# Changing a minibinder against a phage terminase large subunit domain

The binder covers a largely helical surface of a bacterial protein annotated as containing a phage terminase large subunit N-terminal domain. The patch mixes aromatic, aliphatic and charged side chains and extends over neighbouring strands and loops.

Target sequence, which may be one domain of the protein: MFSPYRYKTAFGGRGSAKSWTFARTLLIKAQQLPLRILCARELQNSIKDSVHRLLVDQIEEMGMNDGFDVLTTEIRSKTGALFLFEGLKHNVTRIRSMEGLNIVWVEEAEKVSSRSWEVLIPTMRMKGSEIWASFNPDDENDPTYQRLIVNPPPRSLVMNVGWRDNPWLPQELIDEKDYLYRVDPDAADHVWGGEFRSLSDAQVLSGKWRVEAFEPQKDWNGPYYGADWGFSVDPTAIIKSWIHGNTLYIEREAHRVGVEIDDLPAFFDEVPGIKTHVVRADNARPELISHMKRKGYNVVAADKWPGSVEDGITFLRSFEAIVINPQCTHIAQEAKLWRYKVDRLTDDVLPILKDGNEHGWDSVRYSLQPLIKKQPSWRPV

Starting minibinder, 63 residues: NLEQMIRNMFIFLFFAFIALIEIKMTQNGTDELNEEDWEEIIEQVLPLYRQLWENIKEKVKKQ

Co-folded model of the target and the binder:
């Protein structure tokens, strides 16, 4: 038995057919039923901010002009249907007083607040009334995503509608999409793919790294060895890297929590060639440096100075690319998670690193210290 | 790509088919549809399909 839906939700990125699909579907219904349909957004300063133009365009494309009367602030059908256009945020009293609404279509629903939902849902009180939502997900904790996707109400129809499913996407938008995917893939996945907003601007090495197999060549600069000592739950990380042209290559890693001092030589030996090269290590554990020297390793302390972390980050970001060998799974995971803090009220990236995902990258910084100290620096403080 | 265009056509047709069923239930005042109701729904879906399919064929031809 077919059951009526109370909620119809279409979500996806820019260029998806979600708004187009809803507009055409509502016009089919309005052509045959005298429905009062509210087309809403959280914020609407004028009719130009609404789906009014989209509906007009679809009336024309579907050959429905004879069935509809398009006015400046509403659309009427010969069957007695009515399309109204309102913002939710600044119209609470007006929305509460609306009667006889059969359907509300909330466009850009990702922007709708909990308060706006609390006002709107009880307003939809006619028997068989429906709530339609079209949106591009922004944050998983957004009210709309939580209410409609995570915990969908009874009688919900939910569909992800992607740009790949839109055969009418104009070439100009395709070109915009392709450009954005080329220059900022994380932003493109949000805008076009319907993924949650990436905080890629907060990622320390955003846009600089990839995982790709390679073999070092004899004419490459290096190898460079660094070590970051673990304690308690923090791992000991050893990184072997190379420089060729303007590219940093991460060849090998050893990464383990709980490496005991007597096991450090065997742990170092997991990284090929380490015993025949200088290893620049975190200077916080001089007893470990001394121990490794007695075991025949050329371990030296890395220097630290005010701003050395930021100088190292600037240097790492100065490479055209950082290529991580596929077996270096821990430092690759750190590249994804090594981030600045974000002010949750403003979305501003703060100049403060989040702890916990820097160990392999600290090892790399130590290994490259002689090159970092030789660079002319500009210093955003 | 052709597969994605066809998929999107059927996504819209799915919503349109649901809408046409809902229209008939509303007009009839019941959730039960007879053979004539189903024939009318199909007769309304077919032109929607044909228009979209012609649009897809035109885009493939231009490629």

The binder's first helix lies along the target from Asp165, past Trp20, Phe22 and Ile28, to Lys29 and Phe2. Its second helix meets target Trp20, Ile28, Gln32 and Glu61.

All structures and binding outcomes here are computed from modelled interfaces, not measured. Each design is made from, and compared with, the best so far, called the template.

## 1. Glu22Phe

Glu22Phe, in the binder's first helix, is predicted to weaken binding greatly. The glutamate touches target Phe2 and forms salt bridges with target Lys8 and Lys29, although the like-charged Glu130 is close. With phenylalanine the binder cannot be placed reliably, probably because a neutral ring offers the lysines no countercharge. Glu22 stays.

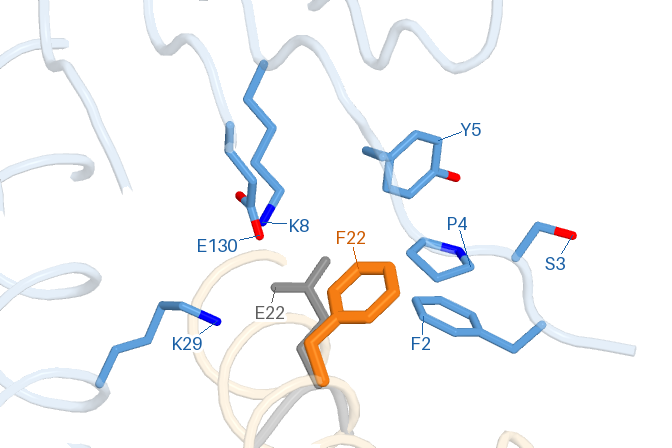
Binder Glu22Phe near target Phe2, Lys8, Lys29 and Glu130, with the old side chain gray, the new one orange and target residues blue. Only one of the repeated predictions is pictured each time, with dashes for its possible hydrogen bonds; the text follows the consensus of the predictions, so the two can differ.

## 2. Leu48Phe

In the second helix, Leu48Phe is computed to be unfavorable. Both side chains rest against target Ile28, and binder Asn8 gains a hydrogen bond to the backbone of target Arg164. However, binder Gln51 loses its hydrogen bond to the target's Glu61 backbone, and binder Leu52 leaves target Trp20. The larger ring may prop the second helix away from the surface. The template keeps leucine.

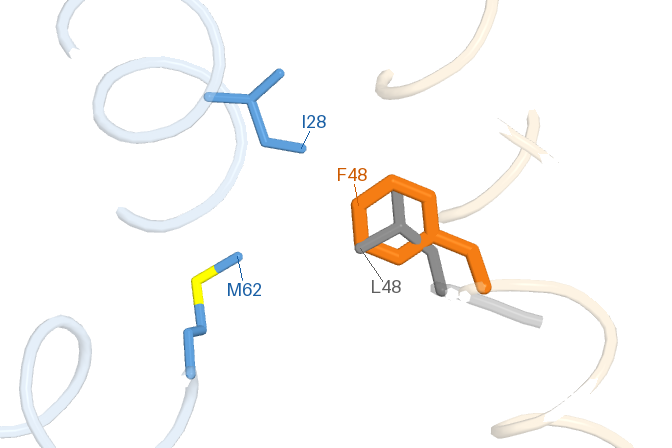
Binder Leu48Phe beside target Ile28 and Met62.

## 3. Ala19Trp

Ala19Trp is expected to reduce affinity sharply. The alanine, in the first helix, sits against target Lys29, whereas the tryptophan design has no dependable bound arrangement. A spot filled by a methyl group probably lacks room for an indole ring. The change is dropped.

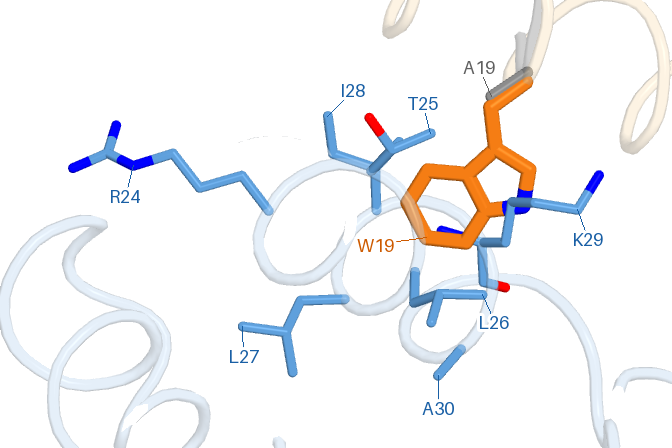
Binder Ala19Trp against target Thr25, Ile28 and Lys29.

## 4. Gln4Leu and Glu22Leu

Together, the first-helix changes Gln4Leu and Glu22Leu are computed to be strongly unfavorable. Gln4 has no lasting contact with the target, while Glu22 pairs with its two lysines. The model finds no convincing complex for the double change. Losing the acid is the likelier cause, in line with design 1, but the effect of Leu4 cannot be separated. Neither is kept.

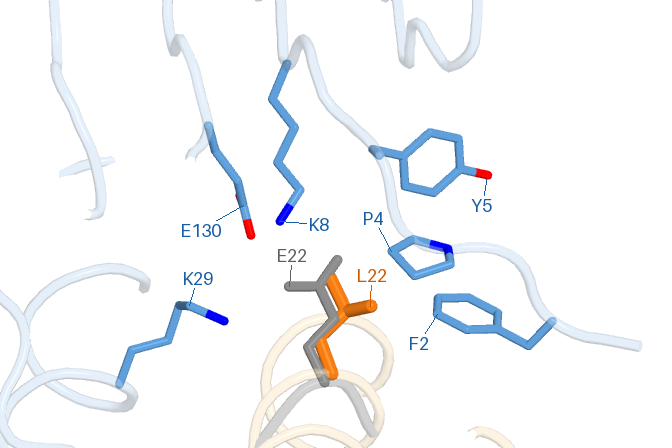
Binder Glu22Leu near target Phe2, Lys8, Lys29 and Glu130.

## 5. Ala19Pro

A large drop in affinity is expected from Ala19Pro. The binder's position becomes uncertain, so nothing can be said to replace the alanine's contact with target Lys29. Proline is much smaller than tryptophan, but it lacks the backbone NH that a helix needs. Taken together, the two changes suggest a site that requires both little bulk and a regular helix. Ala19 remains.

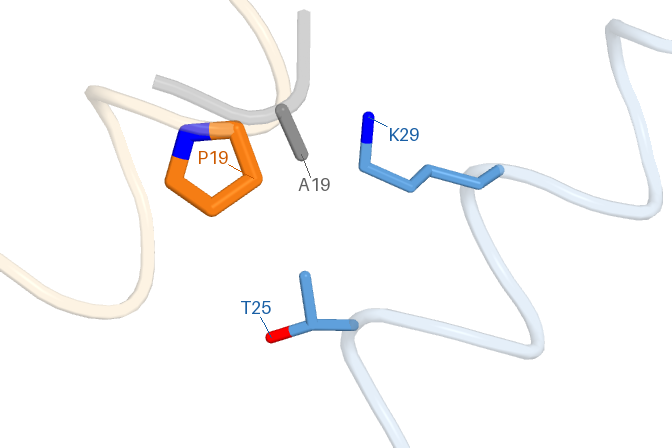
Binder Ala19Pro beside target Thr25 and Lys29.

## 6. Ile18Met and Leu48Pro

Combining Ile18Met with Leu48Pro is predicted to weaken binding severely. In the template, Ile18 of the first helix touches target Phe2, and Leu48 of the second touches target Ile28. The new design yields no trustworthy docked structure. Proline could distort the second helix, and methionine is more flexible than isoleucine, but neither is tested alone. Both are discarded.

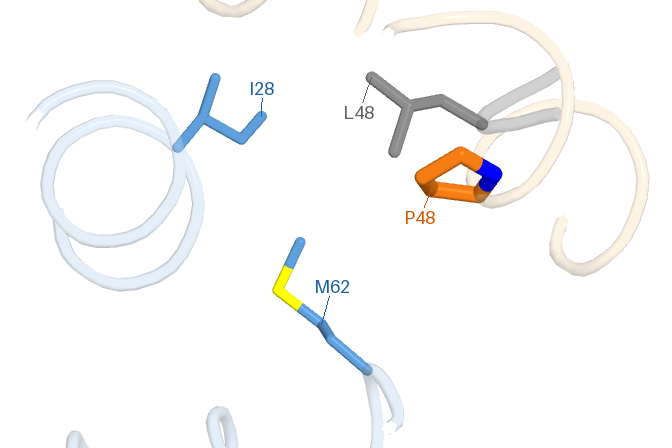
Binder Leu48Pro next to target Ile28 and Met62.

## 7. Phe15Met and Glu22Met

The pair Phe15Met and Glu22Met is expected to reduce affinity substantially. Binder Phe15 nestles among target Thr21, Phe22, Thr25 and Met159, a mostly nonpolar site suited to a broad ring. With that ring and the Glu22 charge both gone, the binder has no well-defined placement. Either loss could matter, so this says little about methionine at position 15 alone. The template is unchanged.

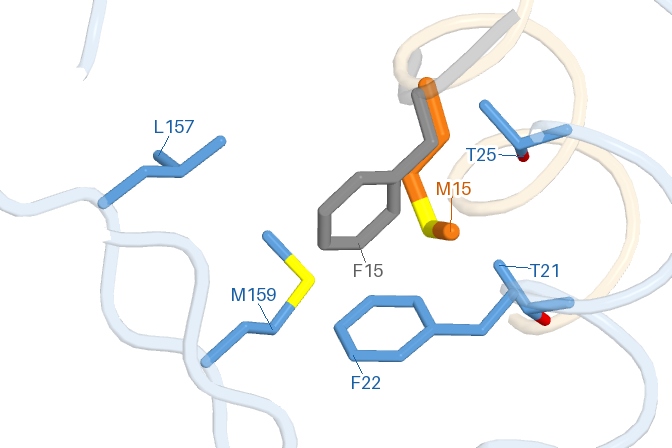
Binder Phe15Met among target Thr21, Phe22, Thr25, Leu157 and Met159.

## 8. Ala16Val and Ala19Ile

Ala16Val with Ala19Ile is computed to be highly unfavorable. Binder Ala16 only grazes target Thr25 and Ile28, and Ala19, a turn further along, meets target Lys29. No reliable complex emerges after the changes. Both new residues are bulkier, beta-branched and less suited to a helix than alanine, which fits the earlier reading of position 19 without isolating either change. The alanines stay.

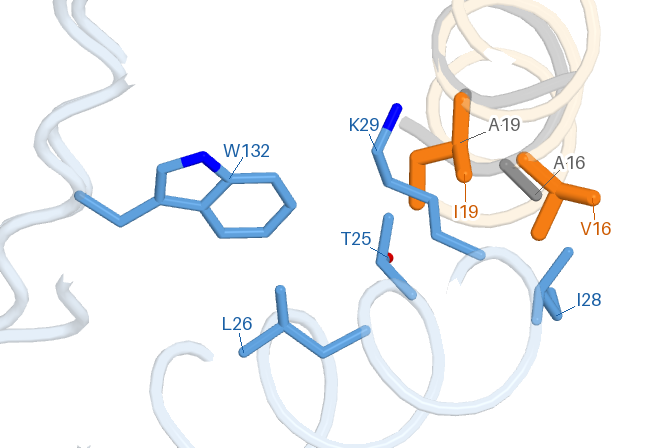
Binder Ala16Val and Ala19Ile facing target Thr25, Ile28 and Lys29.

## 9. Met5Glu

Met5Glu, near the start of the first helix, is predicted to strengthen binding. Neither side chain makes a steady contact with the target, so the contacts do not explain the gain. One possibility is that glutamate stabilizes the binder itself, since negative charge suits the amino end of a helix. This design becomes the template.

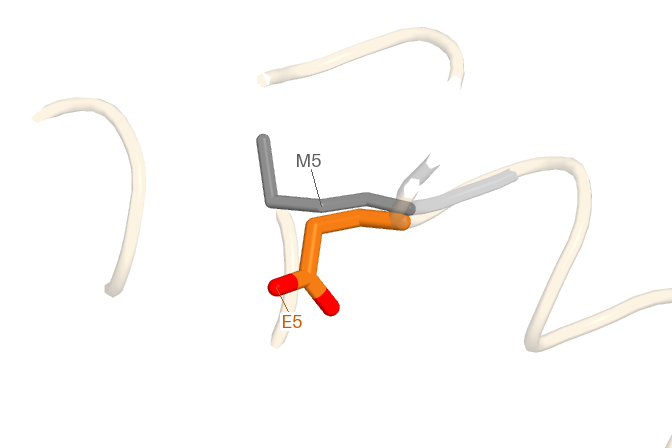
Binder Met5Glu, with no target residue close enough to be drawn.

## 10. Ile21Val

Ile21Val is expected to leave affinity about the same. Although binder Ile21 touches target Phe2 in the starting design, it has no persistent contact in the current template, and valine has none either. Elsewhere, binder Leu48 loses its contact with target Ile28, at no evident overall cost. Position 21 appears peripheral, and the template retains isoleucine.

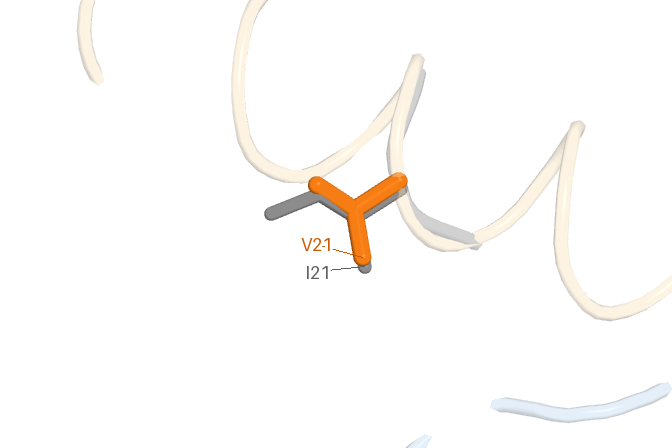
Binder Ile21Val, with no target residue within drawing range.

## 11. Glu22Arg and Leu48Asn

Binding is predicted to weaken drastically with Glu22Arg and Leu48Asn. In this template, Glu22 hydrogen-bonds to target Ser3 and touches Pro4, in addition to pairing with Lys8 and Lys29. The changed binder cannot be docked with any certainty. Arginine brings positive charge toward those lysines, while asparagine puts a polar amide where leucine meets target Ile28. Both are plausible penalties, and neither change is carried forward.

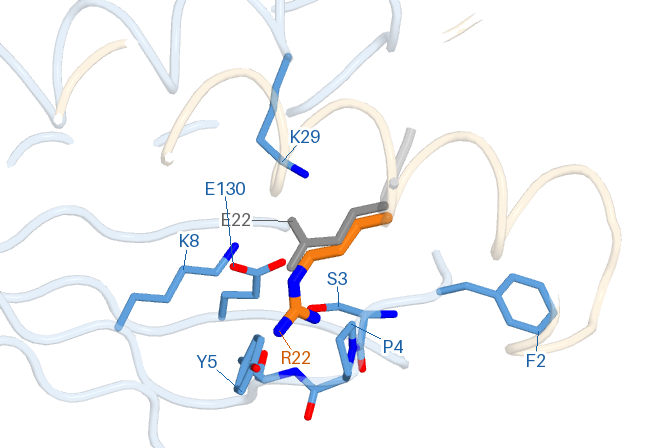
Binder Glu22Arg near target Ser3, Pro4, Lys8, Lys29 and Glu130.

## 12. Glu3Pro and Leu52Thr

Glu3Pro in the first helix and Leu52Thr in the second are together computed to be unfavorable. Glu3 brushes target Trp168, whereas proline makes no steady contact. Position 52 trades target Trp20 for Trp168, and the binder shifts.

Binder Gln4 now touches target Arg164, Asn8 hydrogen-bonds to that residue's backbone, and Arg7 forms a salt bridge with target Asp165. Meanwhile, binder Asn8 leaves target Ala17 and binder Phe12 leaves target Ile28. The new, mostly polar contacts seem not to repay the lost nonpolar packing, though either change could drive the shift. The template stands.

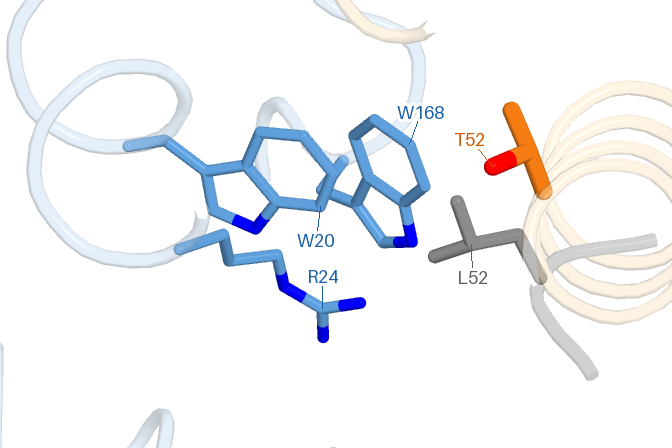
Binder Leu52Thr beside target Trp20, Arg24 and Trp168.

## 13. Arg7Phe and Phe10Tyr

Two first-helix changes, Arg7Phe and Phe10Tyr, are together expected to enhance affinity. In the template, Arg7 lies against target Asn166. Phenylalanine instead settles among target Val161, Gly162, Trp163 and Leu169, a hydrophobic loop surface well suited to an aromatic ring. Phe10 has no steady contact, and tyrosine just reaches target Pro170. Binder Asn8 loses its contact with target Ala17.

The packing around Phe7 is the more apparent explanation, but the changes are not tested separately. Both enter the template, joining Glu5.

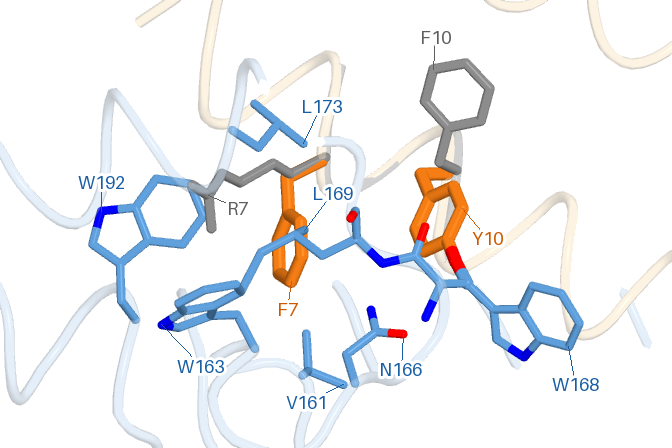
Binder Arg7Phe and Phe10Tyr near target Val161, Trp163, Asn166, Trp168 and Leu169.

## 14. Leu48Val

Leu48Val is predicted to weaken binding markedly. Leucine reaches target Ile28, and the shorter valine has no consistent contact with the target. That loss may not be the whole reason, since the same contact disappears harmlessly in design 10. Valine's poorer fit to a helix could contribute. With phenylalanine also unfavorable in the predictions, this site seems to prefer leucine's size and shape, and Leu48 is kept.

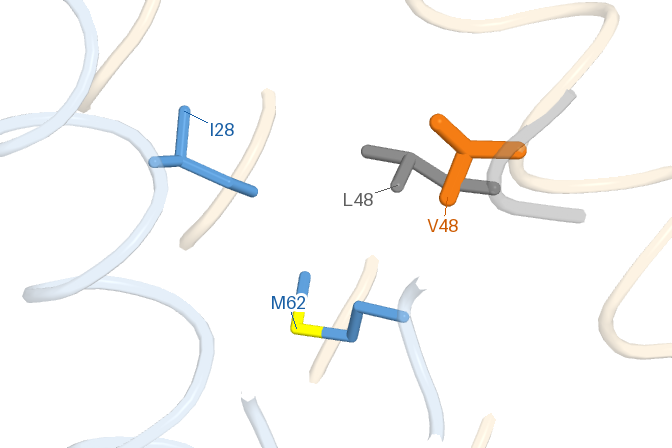
Binder Leu48Val facing target Ile28 and Met62.

## 15. Glu22Met

On its own, Glu22Met is computed to be very unfavorable. The glutamate engages target Ser3, Pro4, Lys8 and Lys29, while the methionine design has no credible bound position. Methionine is similarly long and unbranched, so the missing carboxylate is the likely cause. This change may also have been enough to account for design 7. It is not adopted.

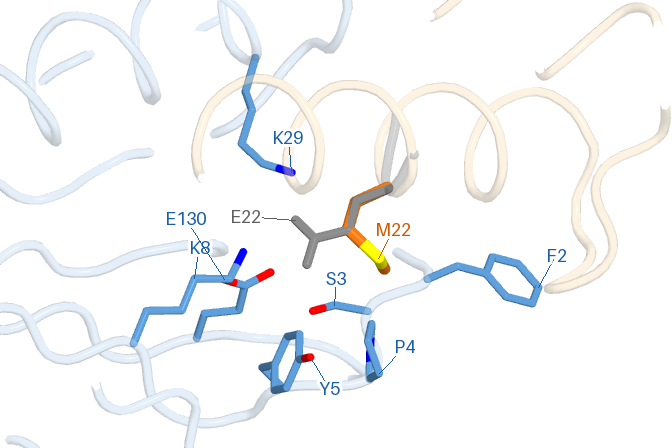
Binder Glu22Met among target Ser3, Pro4, Lys8, Lys29 and Glu130.

## 16. Tyr10His and Glu22Asn

Tyr10His with Glu22Asn is expected to reduce affinity steeply. Binder Tyr10 only skims target Pro170, whereas Glu22 holds its salt bridges and its hydrogen bond to target Ser3. The resulting complex is too uncertain to assign contacts. Asparagine is polar but shorter and uncharged, which suggests that polarity cannot replace the acid, although histidine's share is unknown. Neither change is retained.

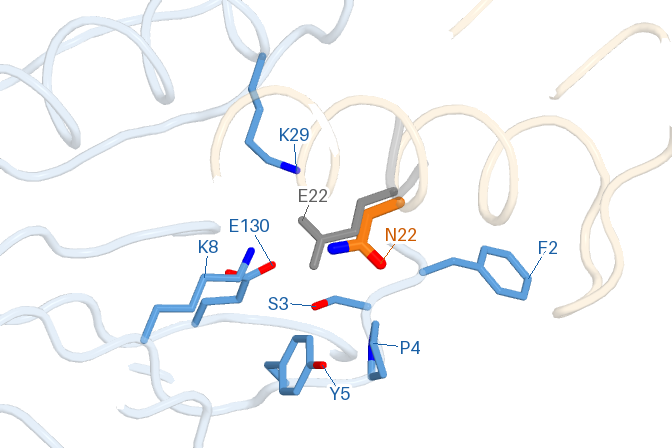
Binder Glu22Asn near target Ser3, Pro4, Lys8, Lys29 and Glu130.

## The resulting binder

The best overall is design 13, which carries Met5Glu, Arg7Phe and Phe10Tyr. Its interface is modelled with confidence, and it is predicted to bind much more strongly than the starting design.

Final sequence: NLEQEIFNMYIFLFFAFIALIEIKMTQNGTDELNEEDWEEIIEQVLPLYRQLWENIKEKVKKQ

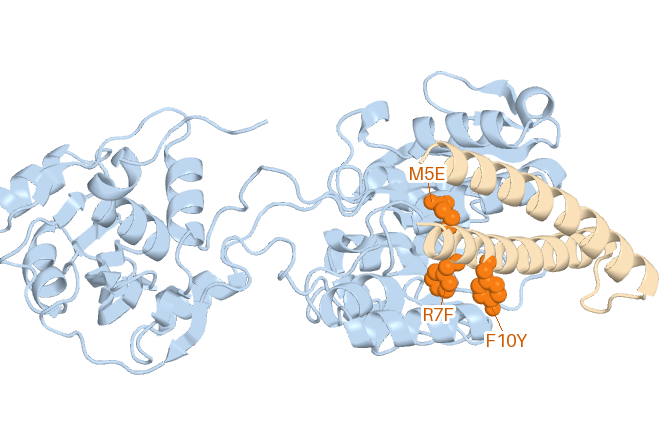
The whole final complex, with the target pale blue, the binder pale orange and the side chains that differ from the start as orange spheres.

## What this target wants

The predictions favor a first helix with a long hydrophobic face. Binder Phe7 covers the target's loop around Trp163, while Ile11, Phe14 and Phe15 gather around target Met159. Binder Phe12, Leu20 and Ile23 surround target Ile28. Most of these positions are not varied, so their support comes from modelled contacts alone.

The clearest preference is for glutamate at binder position 22, paired with target Lys8 and Lys29. Every design that replaces it is predicted to bind far more weakly. Alanine is favored at position 19, close against target Lys29. On the second helix, the predictions favor Leu48 beside target Ile28, accompanied by Leu52 on Trp20 and hydrogen bonds from binder Gln44 and Gln51 to target Gln32 and the Glu61 backbone. Glutamate is also favored at position 5, outside the contact surface, as is tyrosine at position 10 when paired with Phe7.

The predictions argue against neutral or positive residues at position 22, bulk or proline at position 19, and side chains larger or smaller than leucine at position 48.